Researcher: A lone tyrosine stands on a helix at this site, next to a stretch of β-strands and loops. The target is a YdhG-like domain-containing protein from Chloroflexota, possibly just one domain of it, and the binder is a nanobody.

Target sequence: MAENNHQTFEAFLIHYPVSVQKLARNARTLIQAAMPASVEQFDPSANLIAYGLDRSYKGLVCGITLHKAYINIMFAQGASLPDPQGLLQGTGKLARHIRVERMADLEAPEIRSLLETALQRKTQ

Starting nanobody: QVQLVESGGGLVQAEGSLRLSCLVSGDISFIFEWGWYRQAPGKQREFVARIIVFNSIEYADSVRGRFTISKDNSKKTLYLQMGSLQPEDTAVYYCRLDSFADYWGQGTQVTVSS

A model of the two together, with the target as the first chain:
Amino acid sequence: MAENNHQTFEAFLIHYPVSVQKLARNARTLIQAAMPASVEQFDPSANLIAYGLDRSYKGLVCGITLHKAYINIMFAQGASLPDPQGLLQGTGKLARHIRVERMADLEAPEIRSLLETALQRKTQ
Amino acid sequence: QVQLVESGGGLVQAEGSLRLSCLVSGDISFIFEWGWYRQAPGKQREFVARIIVFNSIEYADSVRGRFTISKDNSKKTLYLQMGSLQPEDTAVYYCRLDSFADYWGQGTQVTVSS
């Protein structure tokens, strides 16, 4: 069951521009729909809202990173995810992201597929 | 453009201490790992210490108990407090950030004399 931390979520968001807050709210809805049992936690030092199997680093599946003018949907093990549409960006060892600068960027149905695959790999 | 600049290296006698700093500049708002690595002459670069998301901290066995990693997010600075230094700690020390790209500093020389 996903934890609903609405009051904590809004307190976390207040430090970001309104346009970023809107993107984060919509990304959160998308993630929670795909991962309803995930544990939500906040890491202000990393500008991160994290979603995982538990509160551990090893259980981390994905998250929202918040920036001055955009957000990213981050995939902790994104380098290993199948990505036939080429949505994932990044060159680091493990993590990948989808850059979300406008609401339309959240409409790609492949985002839901990536979230579900990422969750499945963590639970198997 | 992201840049990592190490400082605080130098020559120190065995059993001495040094504090390394790594200043992060540029537009980088998400950091998965803040890390220190080192490379001695003729050897491969090796892991020293890192801070991962949720403030999980890891040390190489060779430095555990002698070195302390920390960071200051407001100053965008990573630190390595090195105590009980030995000649085998002599190396170039590199700052590394793992974000959605892999960033390395140019390194700072630490030389420990006997």
């Amino acid at each position: 069951m996903a934890e609903n931390n609405h009051q904590t979520f809004e307190a976390f968001l207040i430090h970001y521009p309104v346009s970023v807050q809107k993107l984060a709210r919509n990304a959160r809805t998308l993630i929670q729909a795909a991962m309803p049992a995930s544990v939500e936690q906040f890491d202000p030092s990393a500008n991160l809202i994290a979603y995982g199997l538990d509160r551990s680093y090893k259980g981390l599946v994905c998250g929202i990173t918040l920036h001055k003018a955009y957000i990213n949907i981050m995939f902790a093990q994104g380098a290993s995810l199948p990505d036939p549409q080429g949505l994932l960006q990044g060159t680091g060892k493990l993590a990948r992201h989808i850059r979300v600068e406008r609401m339309a960027d959240l409409e790609a149905p492949e985002i839901r597929s990536l979230l579900e695959t990422a969750l499945q790999r963590k639970t198997q | 453009q992201v840049q990592l600049v190490e400082s605080g290296g130098g020559l120190v006698q065995a059993e001495g201490s040094l504090r390394l700093s790594c200043l992060v500049s540029g537009d980088i708002s998400f950091i998965f790992e803040w890390g220190w690595y080192r490379q001695a002459p003729g050897k491969q670069r090796e892991f020293v210490a890192r801070i991962i998301v949720f403030n999980s901290i890891e040390y190489a066995d060779s430095v555990r108990g002698r070195f302390t990693i920390s960071k200051d997010n407001s100053k965008k600075t990573l630190y390595l407090q090195m105590g009980s230094l030995q000649p085998e700690d002599t190396a170039v020390y590199y700052c590394r950030l793992d974000s959605f790209a892999d960033y390395w500093g140019q390194g700072t020389q630490v030389t420990v004399s006997s």

How do they meet?

Modeller: Structures here are predicted, and every verdict on binding comes from assessing those models, with nothing measured. Numbering is sequential along each chain, not by an antibody scheme. The tyrosine is the target's Y57, and the binder's F32, I52 and V53 lie against it. The binder's F30, F54 and F100 cover neighbouring parts of the site. Each candidate is compared with the reference, the best design so far.

Researcher: What does V to H at position 53, in the binder's CDR2, do?

Modeller: It ranks worse. V53 rests against the target's L48 and Y57, whereas the histidine candidate has no reliable pose. A larger, polar ring may suit that hydrophobic spot poorly.

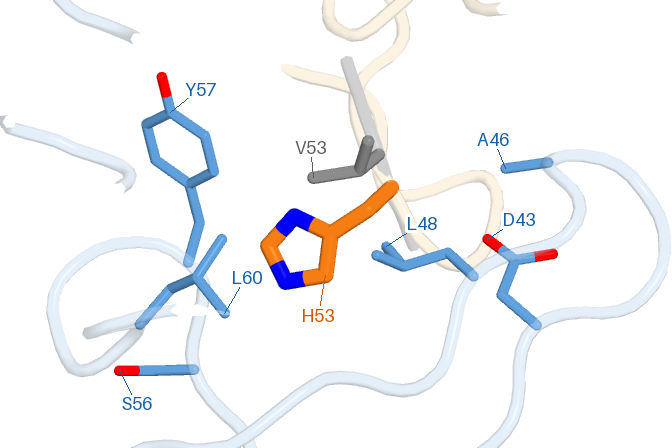
V to H at position 53 near the target's L48 and Y57, with the old side chain gray, the new one orange and target residues blue. In every panel, a dashed line is a polar contact in that particular model; the text counts only contacts that most of the models share.

Researcher: And F to S at position 30, in CDR1?

Modeller: Predicted affinity rises, and this becomes the reference. F30 touches the target's A46, L48 and T65, while serine keeps only T65. The binder's F32 moves from Y57 onto the target's T65 and M74, its F100 gains N72, and its F54 leaves L48 and L60. Removing the ring plausibly lets the other aromatics settle better.

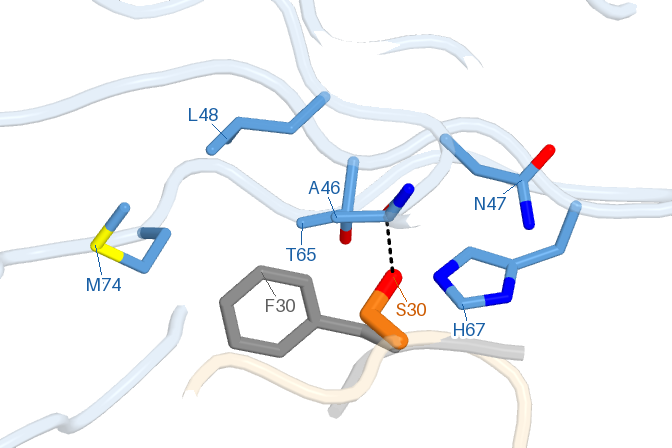
F to S at position 30, with the target's A46, L48 and T65.

Researcher: What about S to E at position 30?

Modeller: The ranking is about level, so serine stays. Glutamate adds hydrogen bonds to the target's T65, H67 and N72, while the binder's F100 loses N72. Polar groups have to shed water to pair up, which may cancel the benefit.

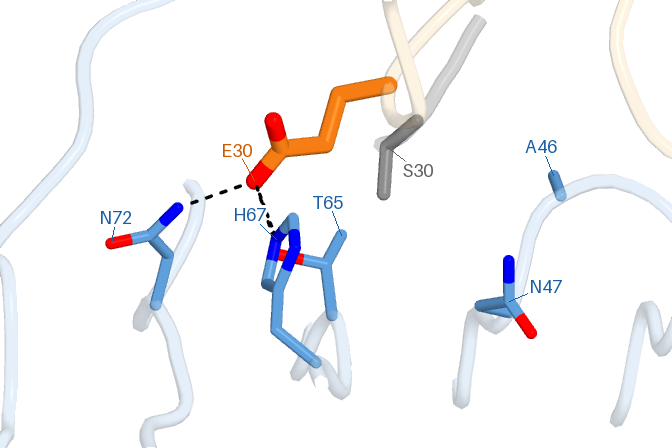
S to E at position 30, with the target's T65, H67 and N72.

Researcher: A to Q at position 101, in CDR3?

Modeller: Predicted affinity holds steady, and alanine stays. Either residue only grazes the target's T91 and G92, so the longer side chain finds nothing new.

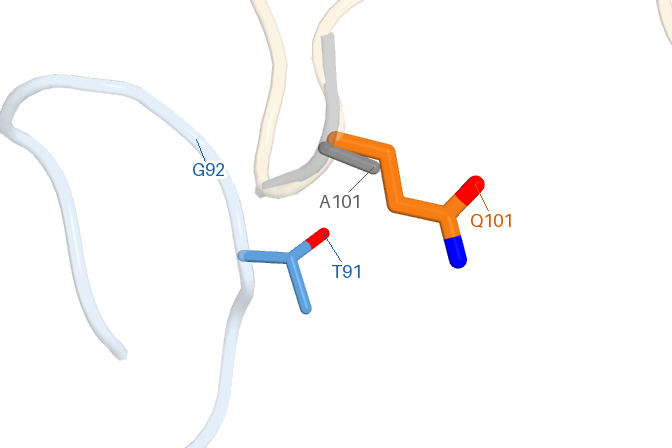
A to Q at position 101, beside the target's T91 and G92.

Researcher: How does S to P at position 29 fare?

Modeller: It ranks about the same and is not kept. Serine hydrogen-bonds to the target's H67. Proline leans on that ring instead and makes a backbone hydrogen bond to the target's N47, while the binder's F100 loses A95 and R96. The exchange looks roughly even.

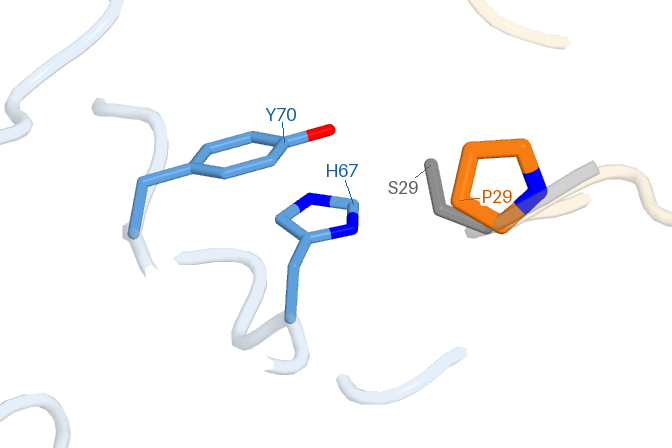
S to P at position 29, with the target's H67 and Y70.

Researcher: F to V at position 32?

Modeller: That is predicted to destabilize the complex. F32 spans the target's T65, M74 and A95, but valine makes no lasting contact, and the binder's F100 also loses N72 and R96. Valine is probably too short to cover this largely nonpolar patch.

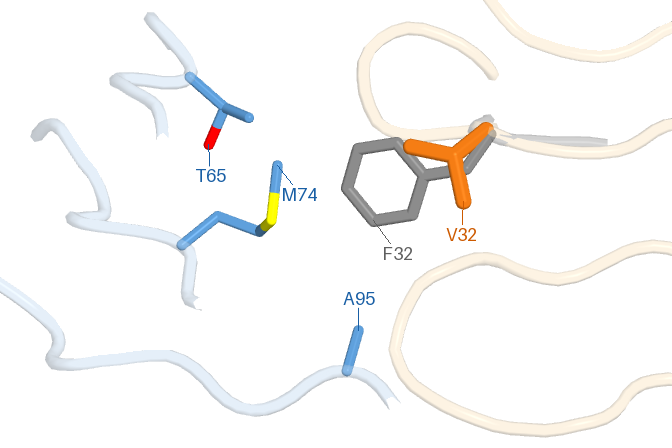
F to V at position 32, with the target's T65, M74 and A95.

Researcher: What about F to Y at position 32 together with F to N at position 54?

Modeller: This candidate ranks far worse, and its placement is uncertain. In the reference, F32 covers that same patch, while F54 sits against the target's Q41, D43 and A50, with a backbone hydrogen bond to D43. Both substitutions add polarity where nonpolar rings lie, but their effects cannot be separated here.

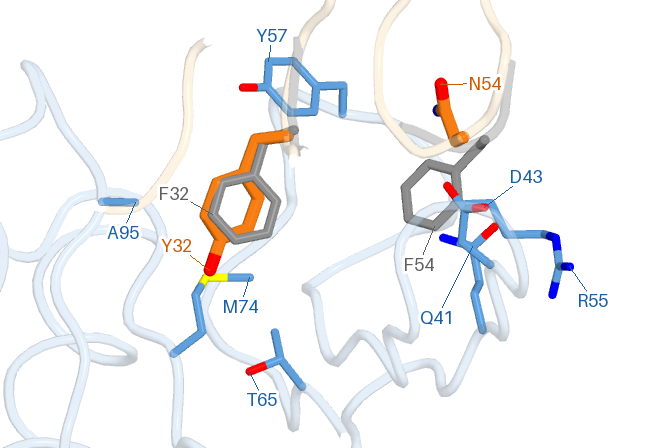
F to Y at position 32 and F to N at position 54, laid onto the earlier design's pose, with the target's Q41, D43, T65, M74 and A95.

Researcher: F to W at position 100, in CDR3?

Modeller: Predicted affinity falls. F100 lies across the target's T65, N72, M74, A95, R96 and H97, and its backbone hydrogen-bonds to those of T91 and G92. Tryptophan keeps T65, N72, H97 and the T91 bond but loses the rest. The double ring seems too bulky to seat as well.

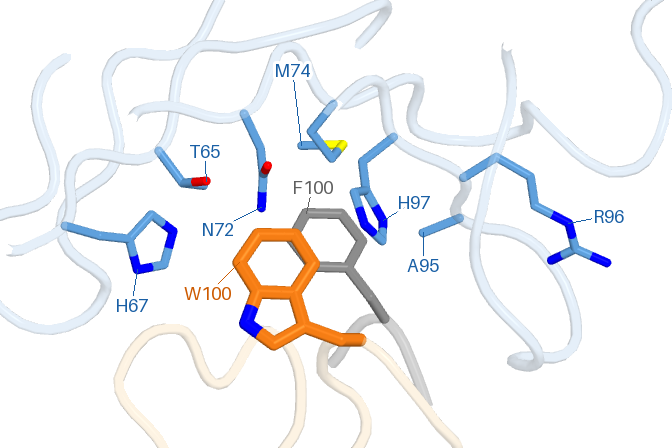
F to W at position 100, with the target's N72, M74 and H97.

Researcher: A to G at position 101?

Modeller: There is no clear change in rank, so the reference stands. Glycine brushes the target's T91 and G92 as alanine does. The binder's F100 loses its G92 bond and its contact with A95 and R96, which suggests those are dispensable.

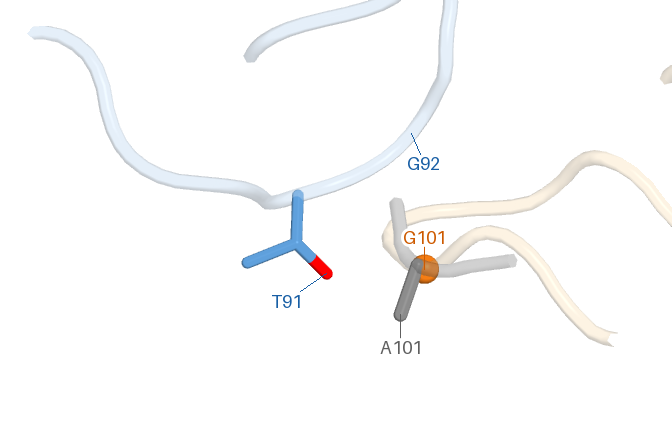
A to G at position 101, beside the target's T91 and G92.

Researcher: And F to L at position 54 with F to Y at position 100?

Modeller: The pair is predicted to stabilize the complex, and both pass into the reference. L54 keeps the target's Q41 and A50 and the backbone bond to D43, though it no longer packs against D43. Y100 gains a hydrogen bond to the target's T65, retaining N72, M74, H97 and both backbone bonds while giving up A95 and R96. A hydroxyl suits the polar edge of that patch, but neither substitution can be credited alone.

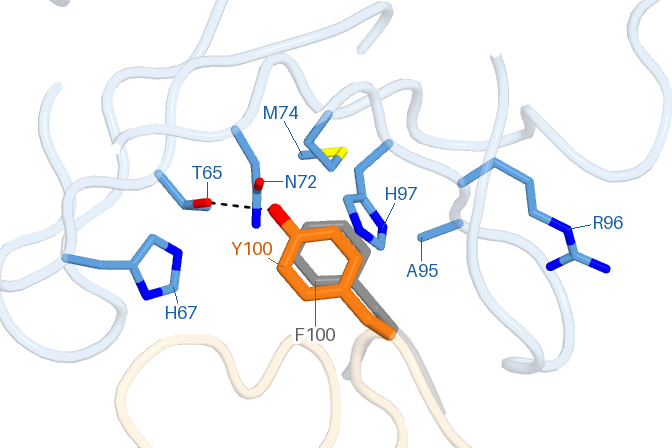
F to Y at position 100, with the target's T65, N72, M74 and H97.

Researcher: S to D at position 99?

Modeller: It ranks worse. Serine skims the target's G92 and A95, and aspartate has no stable contact. The binder's Y100 trades its T65 bond and N72 contact for A95 and R96, and its F32 loses T65. The new charge may unsettle the loop and displace these rings.

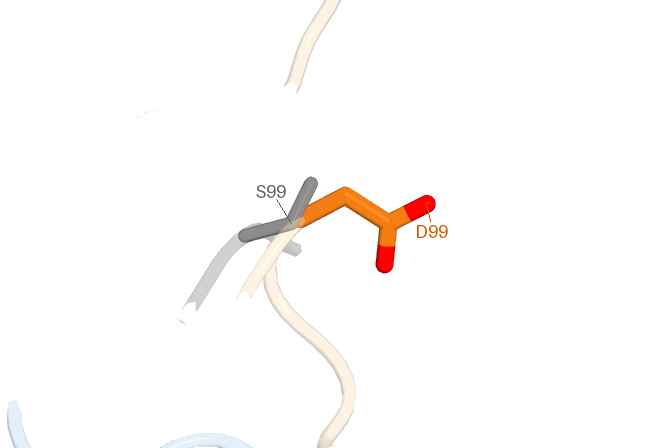
S to D at position 99, with no target residue close enough to draw.

Researcher: I to S at position 31, in CDR1?

Modeller: Predicted affinity drops. Both residues make only glancing contact with the target's A46, so the contacts do not explain it. Isoleucine might support the loop's own shape.

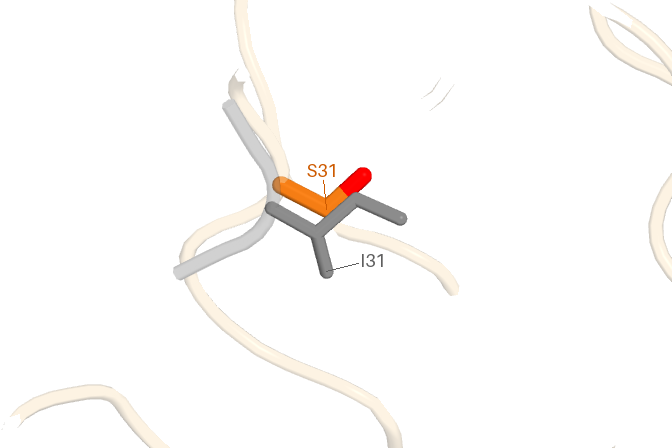
I to S at position 31, with no target residue near enough to show.

Researcher: V to F at position 53?

Modeller: That ranks far worse. Phenylalanine keeps valine's contacts with the target's L48 and Y57 and adds L60, and the binder's S30 gains a hydrogen bond to the target's A46 backbone. Those gains do not account for the result. Since histidine also ranks worse, I infer that a ring fits badly here, whatever its polarity.

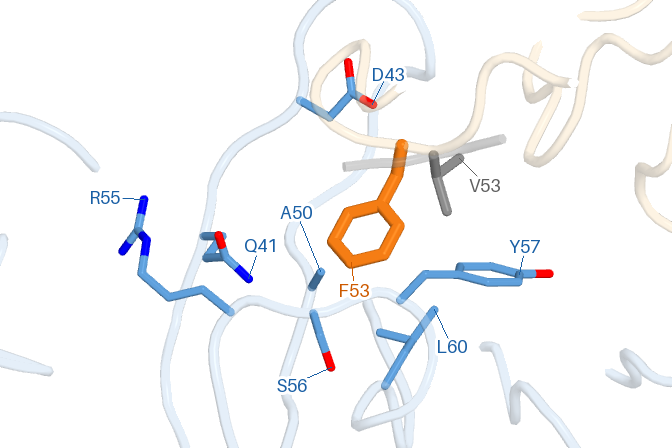
V to F at position 53, with the target's Y57 and L60.

Researcher: N to G at position 55, in CDR2, plus A to G at position 101?

Modeller: Predicted affinity is essentially unchanged, and neither is kept. Position 55 has no persistent target contact with either residue, and position 101 still just grazes the target's T91 and G92.

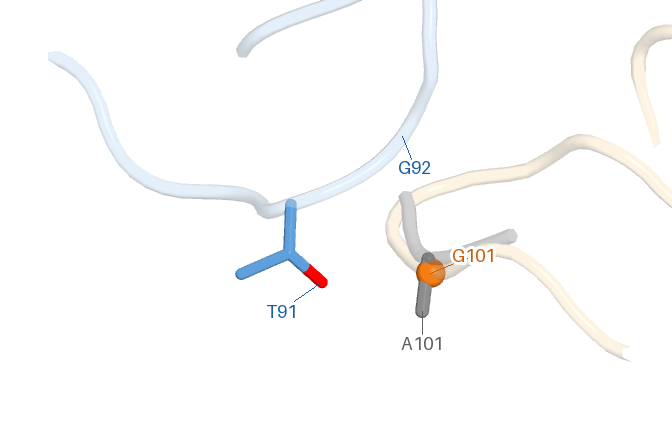
A to G at position 101, with the target's T91 and G92.

Researcher: What does F to Y at position 32 do alone?

Modeller: It is predicted to destabilize the complex. Tyrosine keeps the target's M74 and A95 but loses T65, while the binder's Y100 gains a hydrogen bond to N72 and loses M74. The hydroxyl may disturb how the two rings share this patch. It could also contribute to the poor result when paired with N54, though that candidate has a different background.

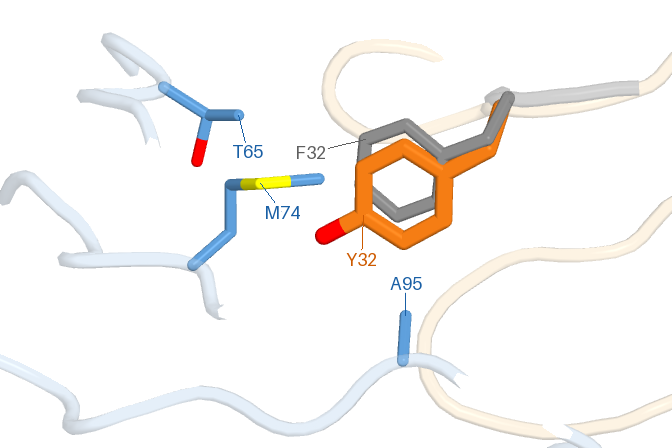
F to Y at position 32, with the target's T65, M74 and A95.

Researcher: And A to G at position 101 alone, on the current reference?

Modeller: Again it ranks about level, and alanine stays. The faint contact with the target's T91 and G92 persists, so the methyl group appears to matter little.

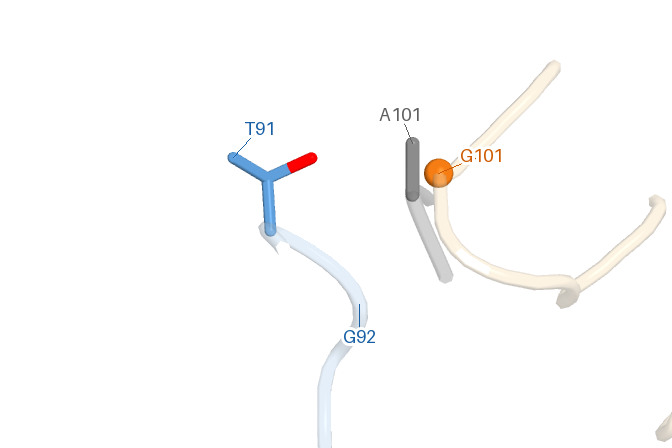
A to G at position 101, next to the target's T91 and G92.

Researcher: I to L at position 52, in CDR2?

Modeller: Predicted affinity rises, making this the reference. Both isomers lie against the target's Y57, so the contacts alone give no reason. Leucine branches farther from the backbone and may match the ring more closely.

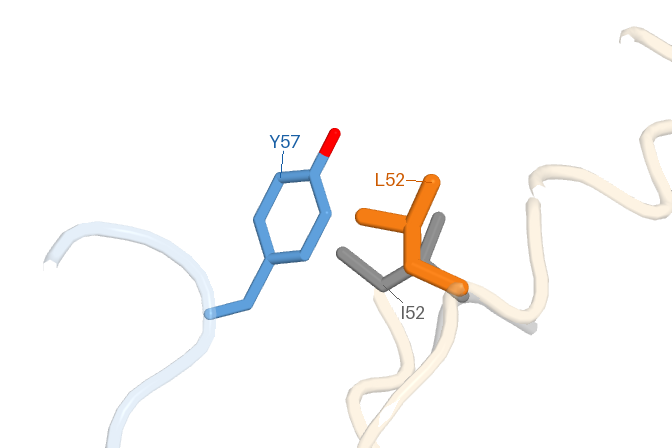
I to L at position 52, beside the target's Y57.

Researcher: Which design comes out best overall?

Modeller: That last one, which ranks far better than the start and has a confidently predicted interface. It carries F to S at position 30, I to L at position 52, F to L at position 54 and F to Y at position 100.

Final nanobody: QVQLVESGGGLVQAEGSLRLSCLVSGDISSIFEWGWYRQAPGKQREFVARILVLNSIEYADSVRGRFTISKDNSKKTLYLQMGSLQPEDTAVYYCRLDSYADYWGQGTQVTVSS

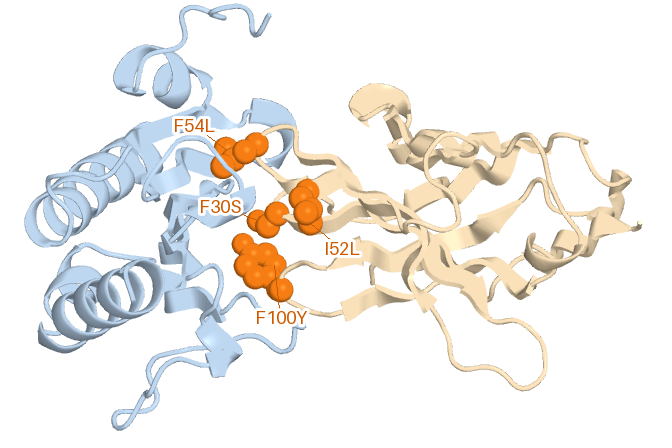
The final complex, with the target pale blue, the binder pale orange and side chains that differ from the start as orange spheres.

Researcher: So what does this target want from a binder?

Modeller: The predictions favor aliphatic side chains in CDR2: leucine at 52 against the target's Y57, and a compact valine at 53 against L48 and Y57. Leucine at 54 fits by the target's Q41 and A50, with a backbone bond to D43.

On the neighbouring patch they favor aromatics, with phenylalanine at 32 over the target's T65, M74 and A95. Tyrosine at 100, whose gain is seen only together with L54, lies on the target's N72 and H97 and bonds to the T91 backbone, though its T65 bond is absent from the final model.

Polar residues suit the edges, where the binder's S29 and S30 hydrogen-bond to the target's H67 and its D98 to the K93 backbone. Position 101 tolerates glycine or glutamine.

The predictions disfavor phenylalanine at 30, serine at 31, valine or tyrosine at 32, rings at 53, aspartate at 99 and tryptophan at 100. Throughout, they appear to favor a side chain that fits over one that merely adds contacts.